A helical minibinder against a Planctomycetota HPr protein

The starting design was a 71-residue minibinder that laid two helices against an HPr family phosphocarrier protein from a Planctomycetota bacterium. All structures and effects on binding described here came from computational prediction, and none was measured in a laboratory.

Target: MAEPEQAPDATVPVCVVQEVEIPNPQGIHARPATLIARTAAPFKSQVTLRRNDASANAKSTIQVLTLAAEQGAKVTVQACGEDAQQAVEALVALVRRGFDEM

Starting binder: NNNKEKKEKAAAKAEKILEKVEEKFEKIVKRLRRILKRNNNERVVRRVKKILEILEIINEALLEIVDILRQ

Folding the sequences together gives this model.
């Protein structure tokens, strides 16, 4: 059941969304997928990566691998929860650093 | 401190093994994705999803082992 957008007496979880482009030549292969999962793991928020119509729990290396995100792919980072802003910032920074492999 | 150095070396070795395992998992995931592109059979899709769940469980267990070795 979804609350109406203008129903102020209901608490809506904080969600932060940001799109990034995958910069590294090999894209999200095994090592970047592991780095994403390890970076997301300490956050309490739910963290989701989206590519086209596919989504992955960012805390799961296997699900992140299923996105098959190559160089140039546009991936949306979404986090919902009390530390959502920090989670998105951490993952976006990791992506922009090329997963520390550039 | 000798104990801290031993824990760091064991954790680093375990992480390297995990990286090699995750590279193999990537190849399996790519093969499973190709199967799903060629086959919409409900039984096949369900089996592929189950295999992916098992891979996730294995990967999480390996990560737990690495975390324990760092302690």

Along the binder's first helix, Glu22 lay against target Thr34 and Thr61, Phe25 against Ile62, Glu26 against His29, Ala30 and Leu65, and Val29 against Leu65 and Thr66. Arg33 reached the target's Thr66 and Ala68. From the binder's second helix, Leu55 and Glu56 both rested on target Ile62. Each trial made one swap in the parent sequence, meaning the best design up to that point.

The first trial was p.Glu22Pro, replacing a glutamate that hydrogen-bonded to target Thr34 and touched Thr61. With this swap, the binder was predicted to bind far less tightly, and no reliable pose emerged. Proline lacks the amide hydrogen that a helix needs, so it probably distorted the first helix where it met the target.

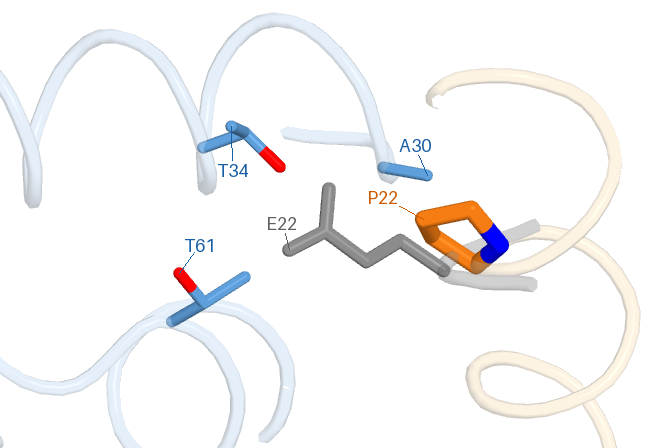
The p.Glu22Pro swap near target Ala30, Thr34 and Thr61, with the old side chain gray, the new one orange and target residues blue. Only one of the repeated predictions is pictured each time, with dashes for its possible hydrogen bonds; a bond that most other predictions lack is treated as absent in the text.

In the event of p.Leu52Asn, at a second-helix leucine that only grazed target Ile62 and Thr66, predicted affinity decreased. The asparagine did settle against Ile62, but a polar amide is a poor partner for a hydrocarbon side chain, and it may also have supported the binder's helices less well.

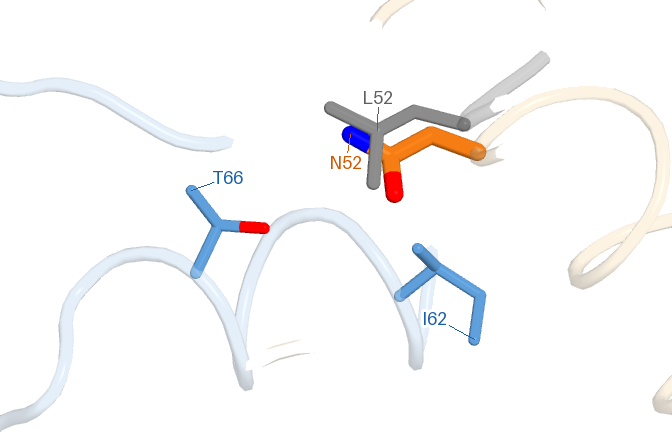
The p.Leu52Asn swap beside target Ile62 and Thr66.

Next came p.Glu23Val, where the glutamate brushed target Ala30. It appeared to leave modeled binding unaffected. Valine brushed Ala30 just as lightly, suggesting that this peripheral position depended little on charge.

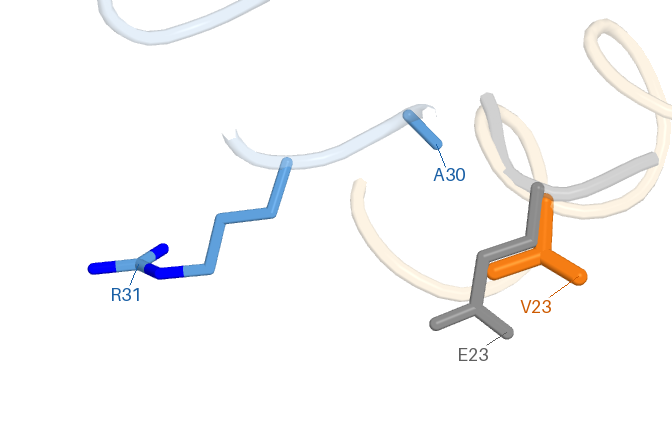
The p.Glu23Val swap with target Ala30 and Arg31.

With p.Glu56Ala, which removed a side chain that hydrogen-bonded to target Ser60 and leaned on Ile62, the binder was expected to bind much more weakly. The complex could not be modeled with confidence. A methyl group presumably offered too little reach and nothing to the polar groups around Ile62.

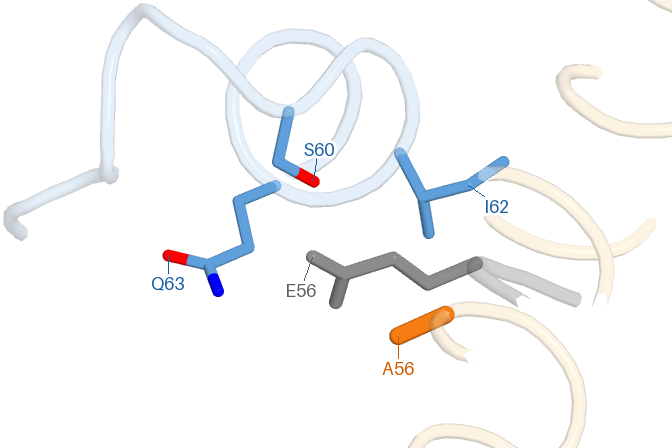
The p.Glu56Ala variant laid onto the parent's pose, with target Ser60, Ile62 and Gln63.

The same glutamate, with its contacts to Ser60 and Ile62, was the subject of p.Glu56Val. Predicted affinity fell sharply, again without a dependable pose. Extra hydrocarbon did no better than alanine, which pointed to a need for polarity here.

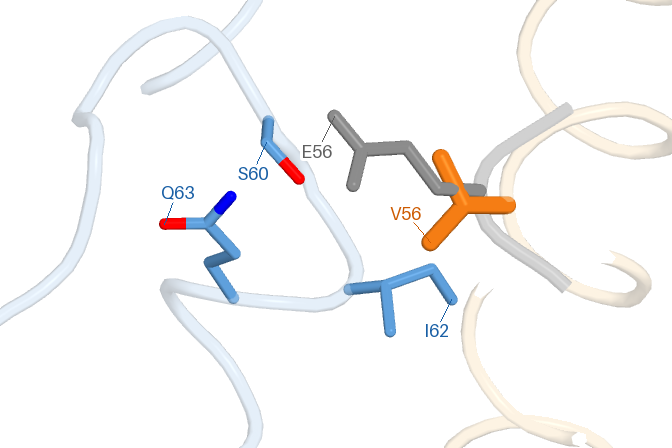
The p.Glu56Val variant laid onto the parent's pose, with target Ser60, Ile62 and Gln63.

The swap p.Leu63Ala shortened a binder leucine that just reached target Arg38. It made no appreciable difference to computed binding. Alanine kept no lasting contact with the target, so the leucine's glancing touch seemed to be worth little in this parent.

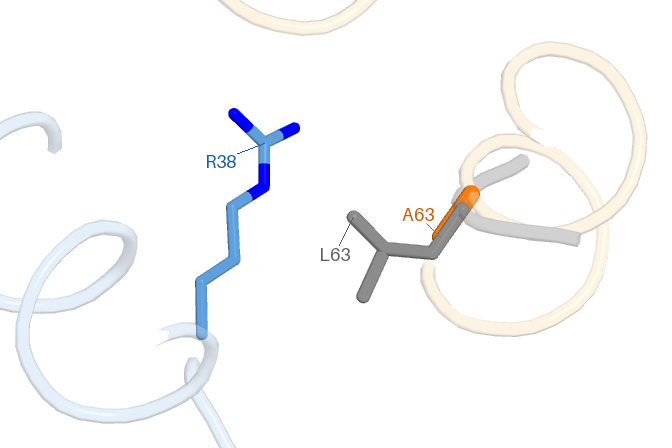
The p.Leu63Ala swap near target Arg38.

With p.Asp67Thr, at a second-helix position that had no steady contact with the target, the binder was predicted to bind more tightly, and this became the parent sequence. Threonine made no steady contact either. Elsewhere, binder Glu56 gave up its hydrogen bond to target Ser60 and came to rest on Gln63. The effect was presumably indirect, and the contacts did not explain it.

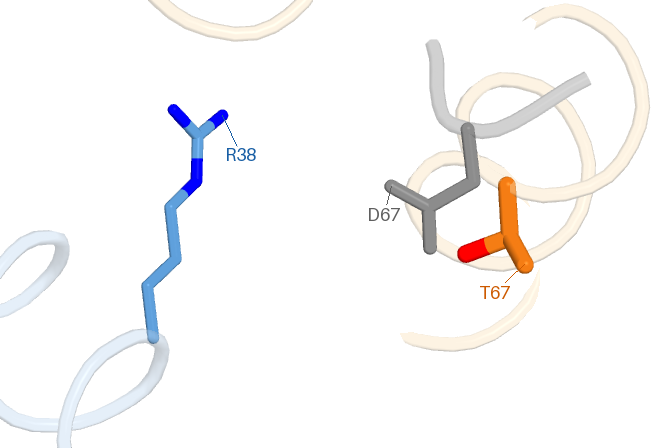
The p.Asp67Thr swap near target Arg38.

In the event of p.Glu15Asp, which shortened a first-helix glutamate lying just within reach of target Arg38, predicted affinity dropped steeply. Aspartate made no persistent contact. Its carboxylate may have fallen short of the arginine, and aspartate is also less comfortable in a helix, though so light a contact hardly accounted for so large a loss.

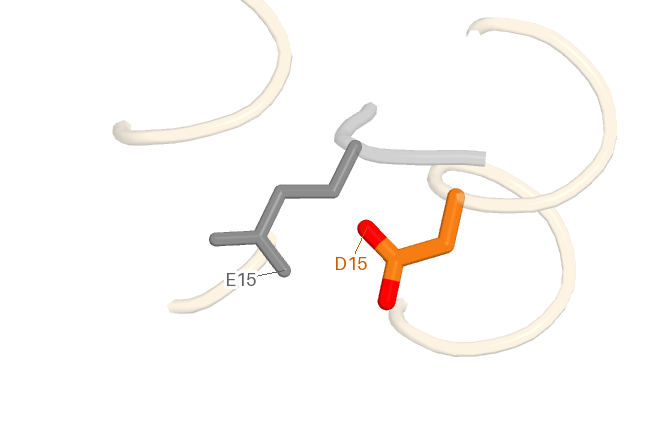
The p.Glu15Asp swap, with no target residue near enough to be drawn.

The following trial modeled p.Glu56Ser. In the current parent, this glutamate lay against target Ile62 and Gln63 and could hydrogen-bond to the latter. The swap appeared to impair predicted binding, though less severely than alanine or valine had. Serine kept Ile62 but lost Gln63, while binder Val29 picked up Ile62. A small hydroxyl seemed only a partial substitute for the carboxylate.

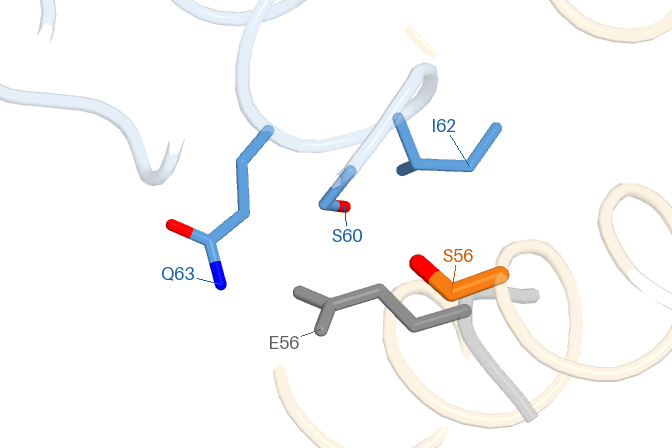
The p.Glu56Ser swap with target Ser60, Ile62 and Gln63.

The swap p.Arg33Tyr replaced an arginine that hydrogen-bonded to the backbone of target Thr66 and touched Thr66 and Ala68, while sitting near the like charge of Arg51. With tyrosine, the binder was expected to bind far less tightly, and its placement became uncertain. Any relief of repulsion was probably outweighed by exchanging a long, flexible hydrogen-bond donor for a rigid ring.

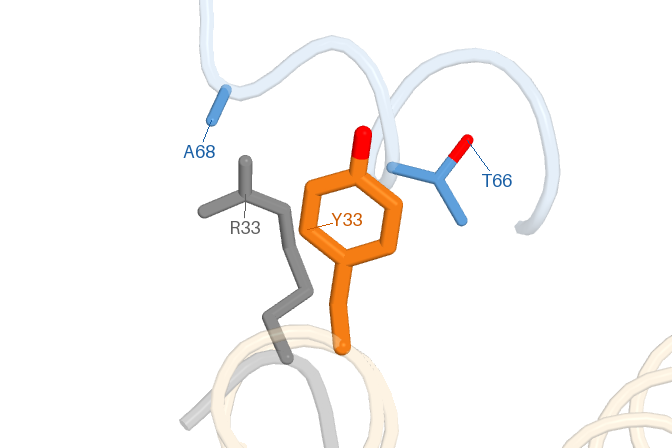
The p.Arg33Tyr variant laid onto the parent's pose, with target Thr66 and Ala68.

In the event of p.Glu22Ala, removing the side chain that rested on target Thr34 and hydrogen-bonded to it, predicted affinity rose greatly, and the variant became the parent sequence. Alanine only skimmed Ala30, Thr34 and Leu65, but its neighbors closed in: binder Leu18 met Thr34, Glu23 met Ala30, and Leu63 met Arg38, although Leu52 lost contact with Thr66. The glutamate had probably been too bulky, or too costly to bury, for its hydrogen bond to compensate. Unlike proline, alanine could make room while preserving the helix.

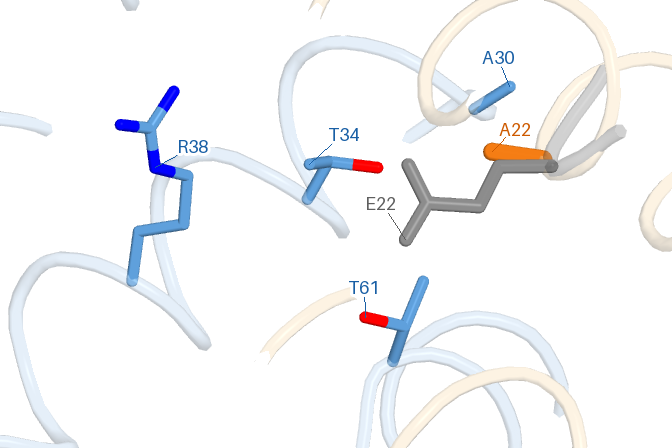
The p.Glu22Ala swap among target Ala30, Thr34, Arg38 and Thr61.

Then came p.Glu56Asp, at the glutamate lying against target Ile62 and Gln63. Modeled binding was essentially unchanged. Aspartate stayed on Ile62 and hydrogen-bonded to Ser60 in place of touching Gln63. Taken with alanine, valine and serine, this suggested that the carboxylate mattered more than its exact length or partner.

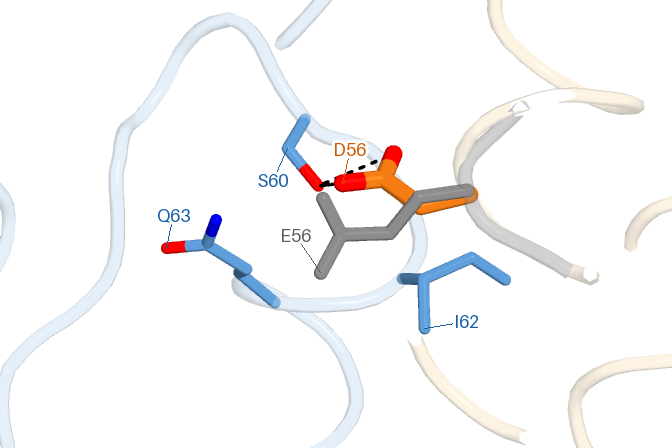
The p.Glu56Asp swap with target Ser60, Ile62 and Gln63.

With p.Leu55Trp, at a leucine seated against target Ile62, the binder was predicted to bind much less tightly. No convincing pose was found. Binder Phe25 and Glu56 already flanked that isoleucine, so there was likely no space for an indole.

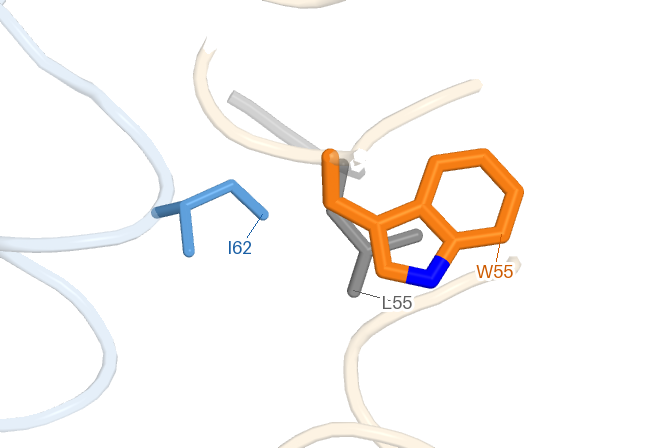
The p.Leu55Trp swap beside target Ile62.

In the event of p.Glu60Asp, at a binder position without lasting target contact, computed affinity stayed about where it was. Aspartate came only marginally against the target's loop residues Lys59 and Ser60, and keeping the charge at this edge apparently disturbed little.

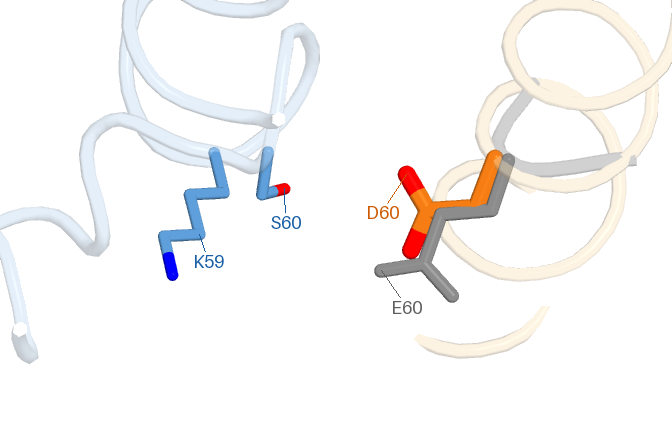
The p.Glu60Asp swap near target Lys59 and Ser60.

The swap p.Leu63Thr returned to a leucine that now lay properly against target Arg38. It appeared to weaken predicted binding. Threonine held no steady contact, and binder Leu18 and Arg33 lost their packing against target Thr34 and Thr66, respectively. Alanine had been tolerated here in an earlier parent, so either the leucine had grown more useful once it engaged Arg38, or the branched threonine suited the helix poorly.

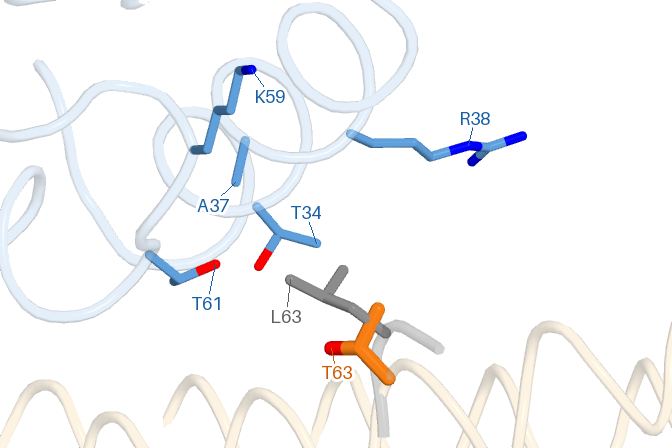
The p.Leu63Thr swap with target Thr34, Ala37, Arg38, Lys59 and Thr61.

With p.Val29Met, lengthening a valine nestled against target Leu65 and Thr66, the binder was expected to bind far more weakly. The model gave no trustworthy arrangement of the chains. Both side chains are hydrophobic, so the likely difficulty was shape, with methionine too long for a snug site.

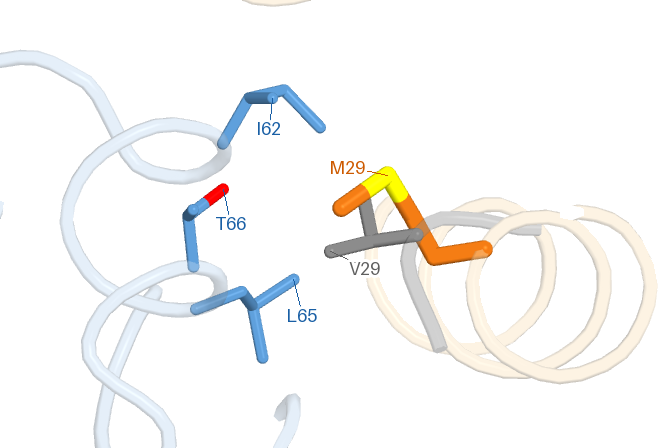
The p.Val29Met swap with target Ile62, Leu65 and Thr66.

The swap p.Arg70Glu reversed the charge of a binder arginine that sat close to target Arg38. Predicted affinity held roughly steady, and the swap was not kept. Glutamate did form a salt bridge with Arg38, but an exposed ion pair near a helix end competes with water and probably added little.

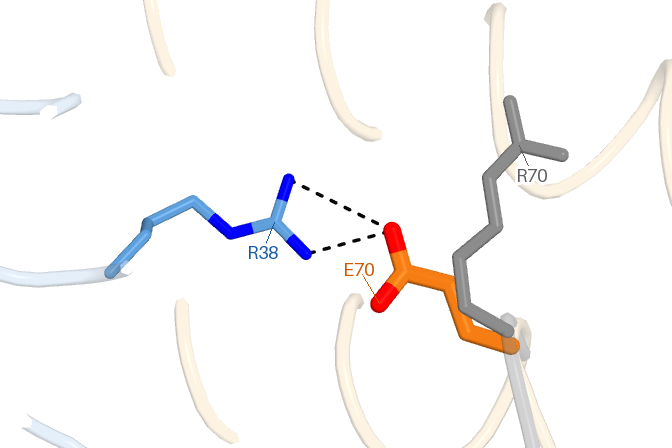
The p.Arg70Glu swap beside target Arg38.

The best design overall carried p.Asp67Thr and p.Glu22Ala. It was predicted to bind far better than the starting design, with a confidently modeled interface.

Final binder: NNNKEKKEKAAAKAEKILEKVAEKFEKIVKRLRRILKRNNNERVVRRVKKILEILEIINEALLEIVTILRQ

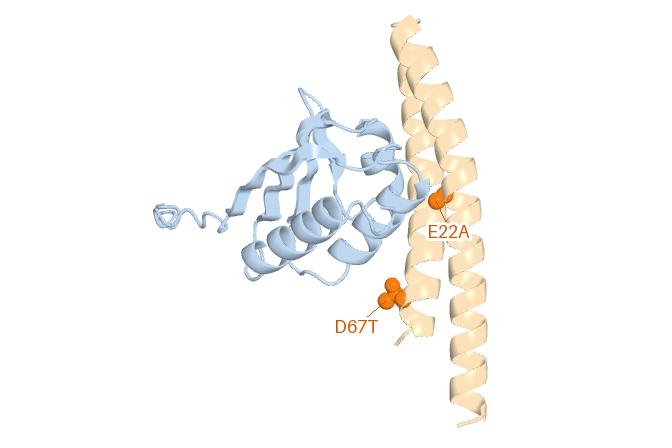
The whole final complex, with the target pale blue, the binder pale orange and the side chains that differ from the start as orange spheres.

For this target, the predictions favored a close hydrophobic fit around its Ile62, Leu65 and Thr66, supplied by binder Phe25, Val29 and Leu55, with Leu52 at the margin. They favored an acidic residue at binder position 56, either glutamate or aspartate, and arginine at 33 to reach the Thr66 backbone. At 22 they preferred small, helix-forming alanine, which seemed to let Leu18 reach target Thr34 and Leu63 reach Arg38. Binder Glu15 formed a salt bridge with that arginine in the final model and was better left at full length, while threonine was preferred to aspartate at 67 for unclear reasons. Binder Glu26, hydrogen-bonded to the backbone of target Ala30, and Asn59, hydrogen-bonded to Thr61, also belonged to the interface, although neither they nor Phe25 and Leu18 were varied.

The predictions argued against proline at binder position 22, larger side chains at 29 and 55, tyrosine at 33, uncharged residues at 56, and small polar replacements for the leucines at 52 and 63. Positions 23, 60 and 70 tolerated the swaps tried, and adding a salt bridge at the rim brought no clear predicted gain.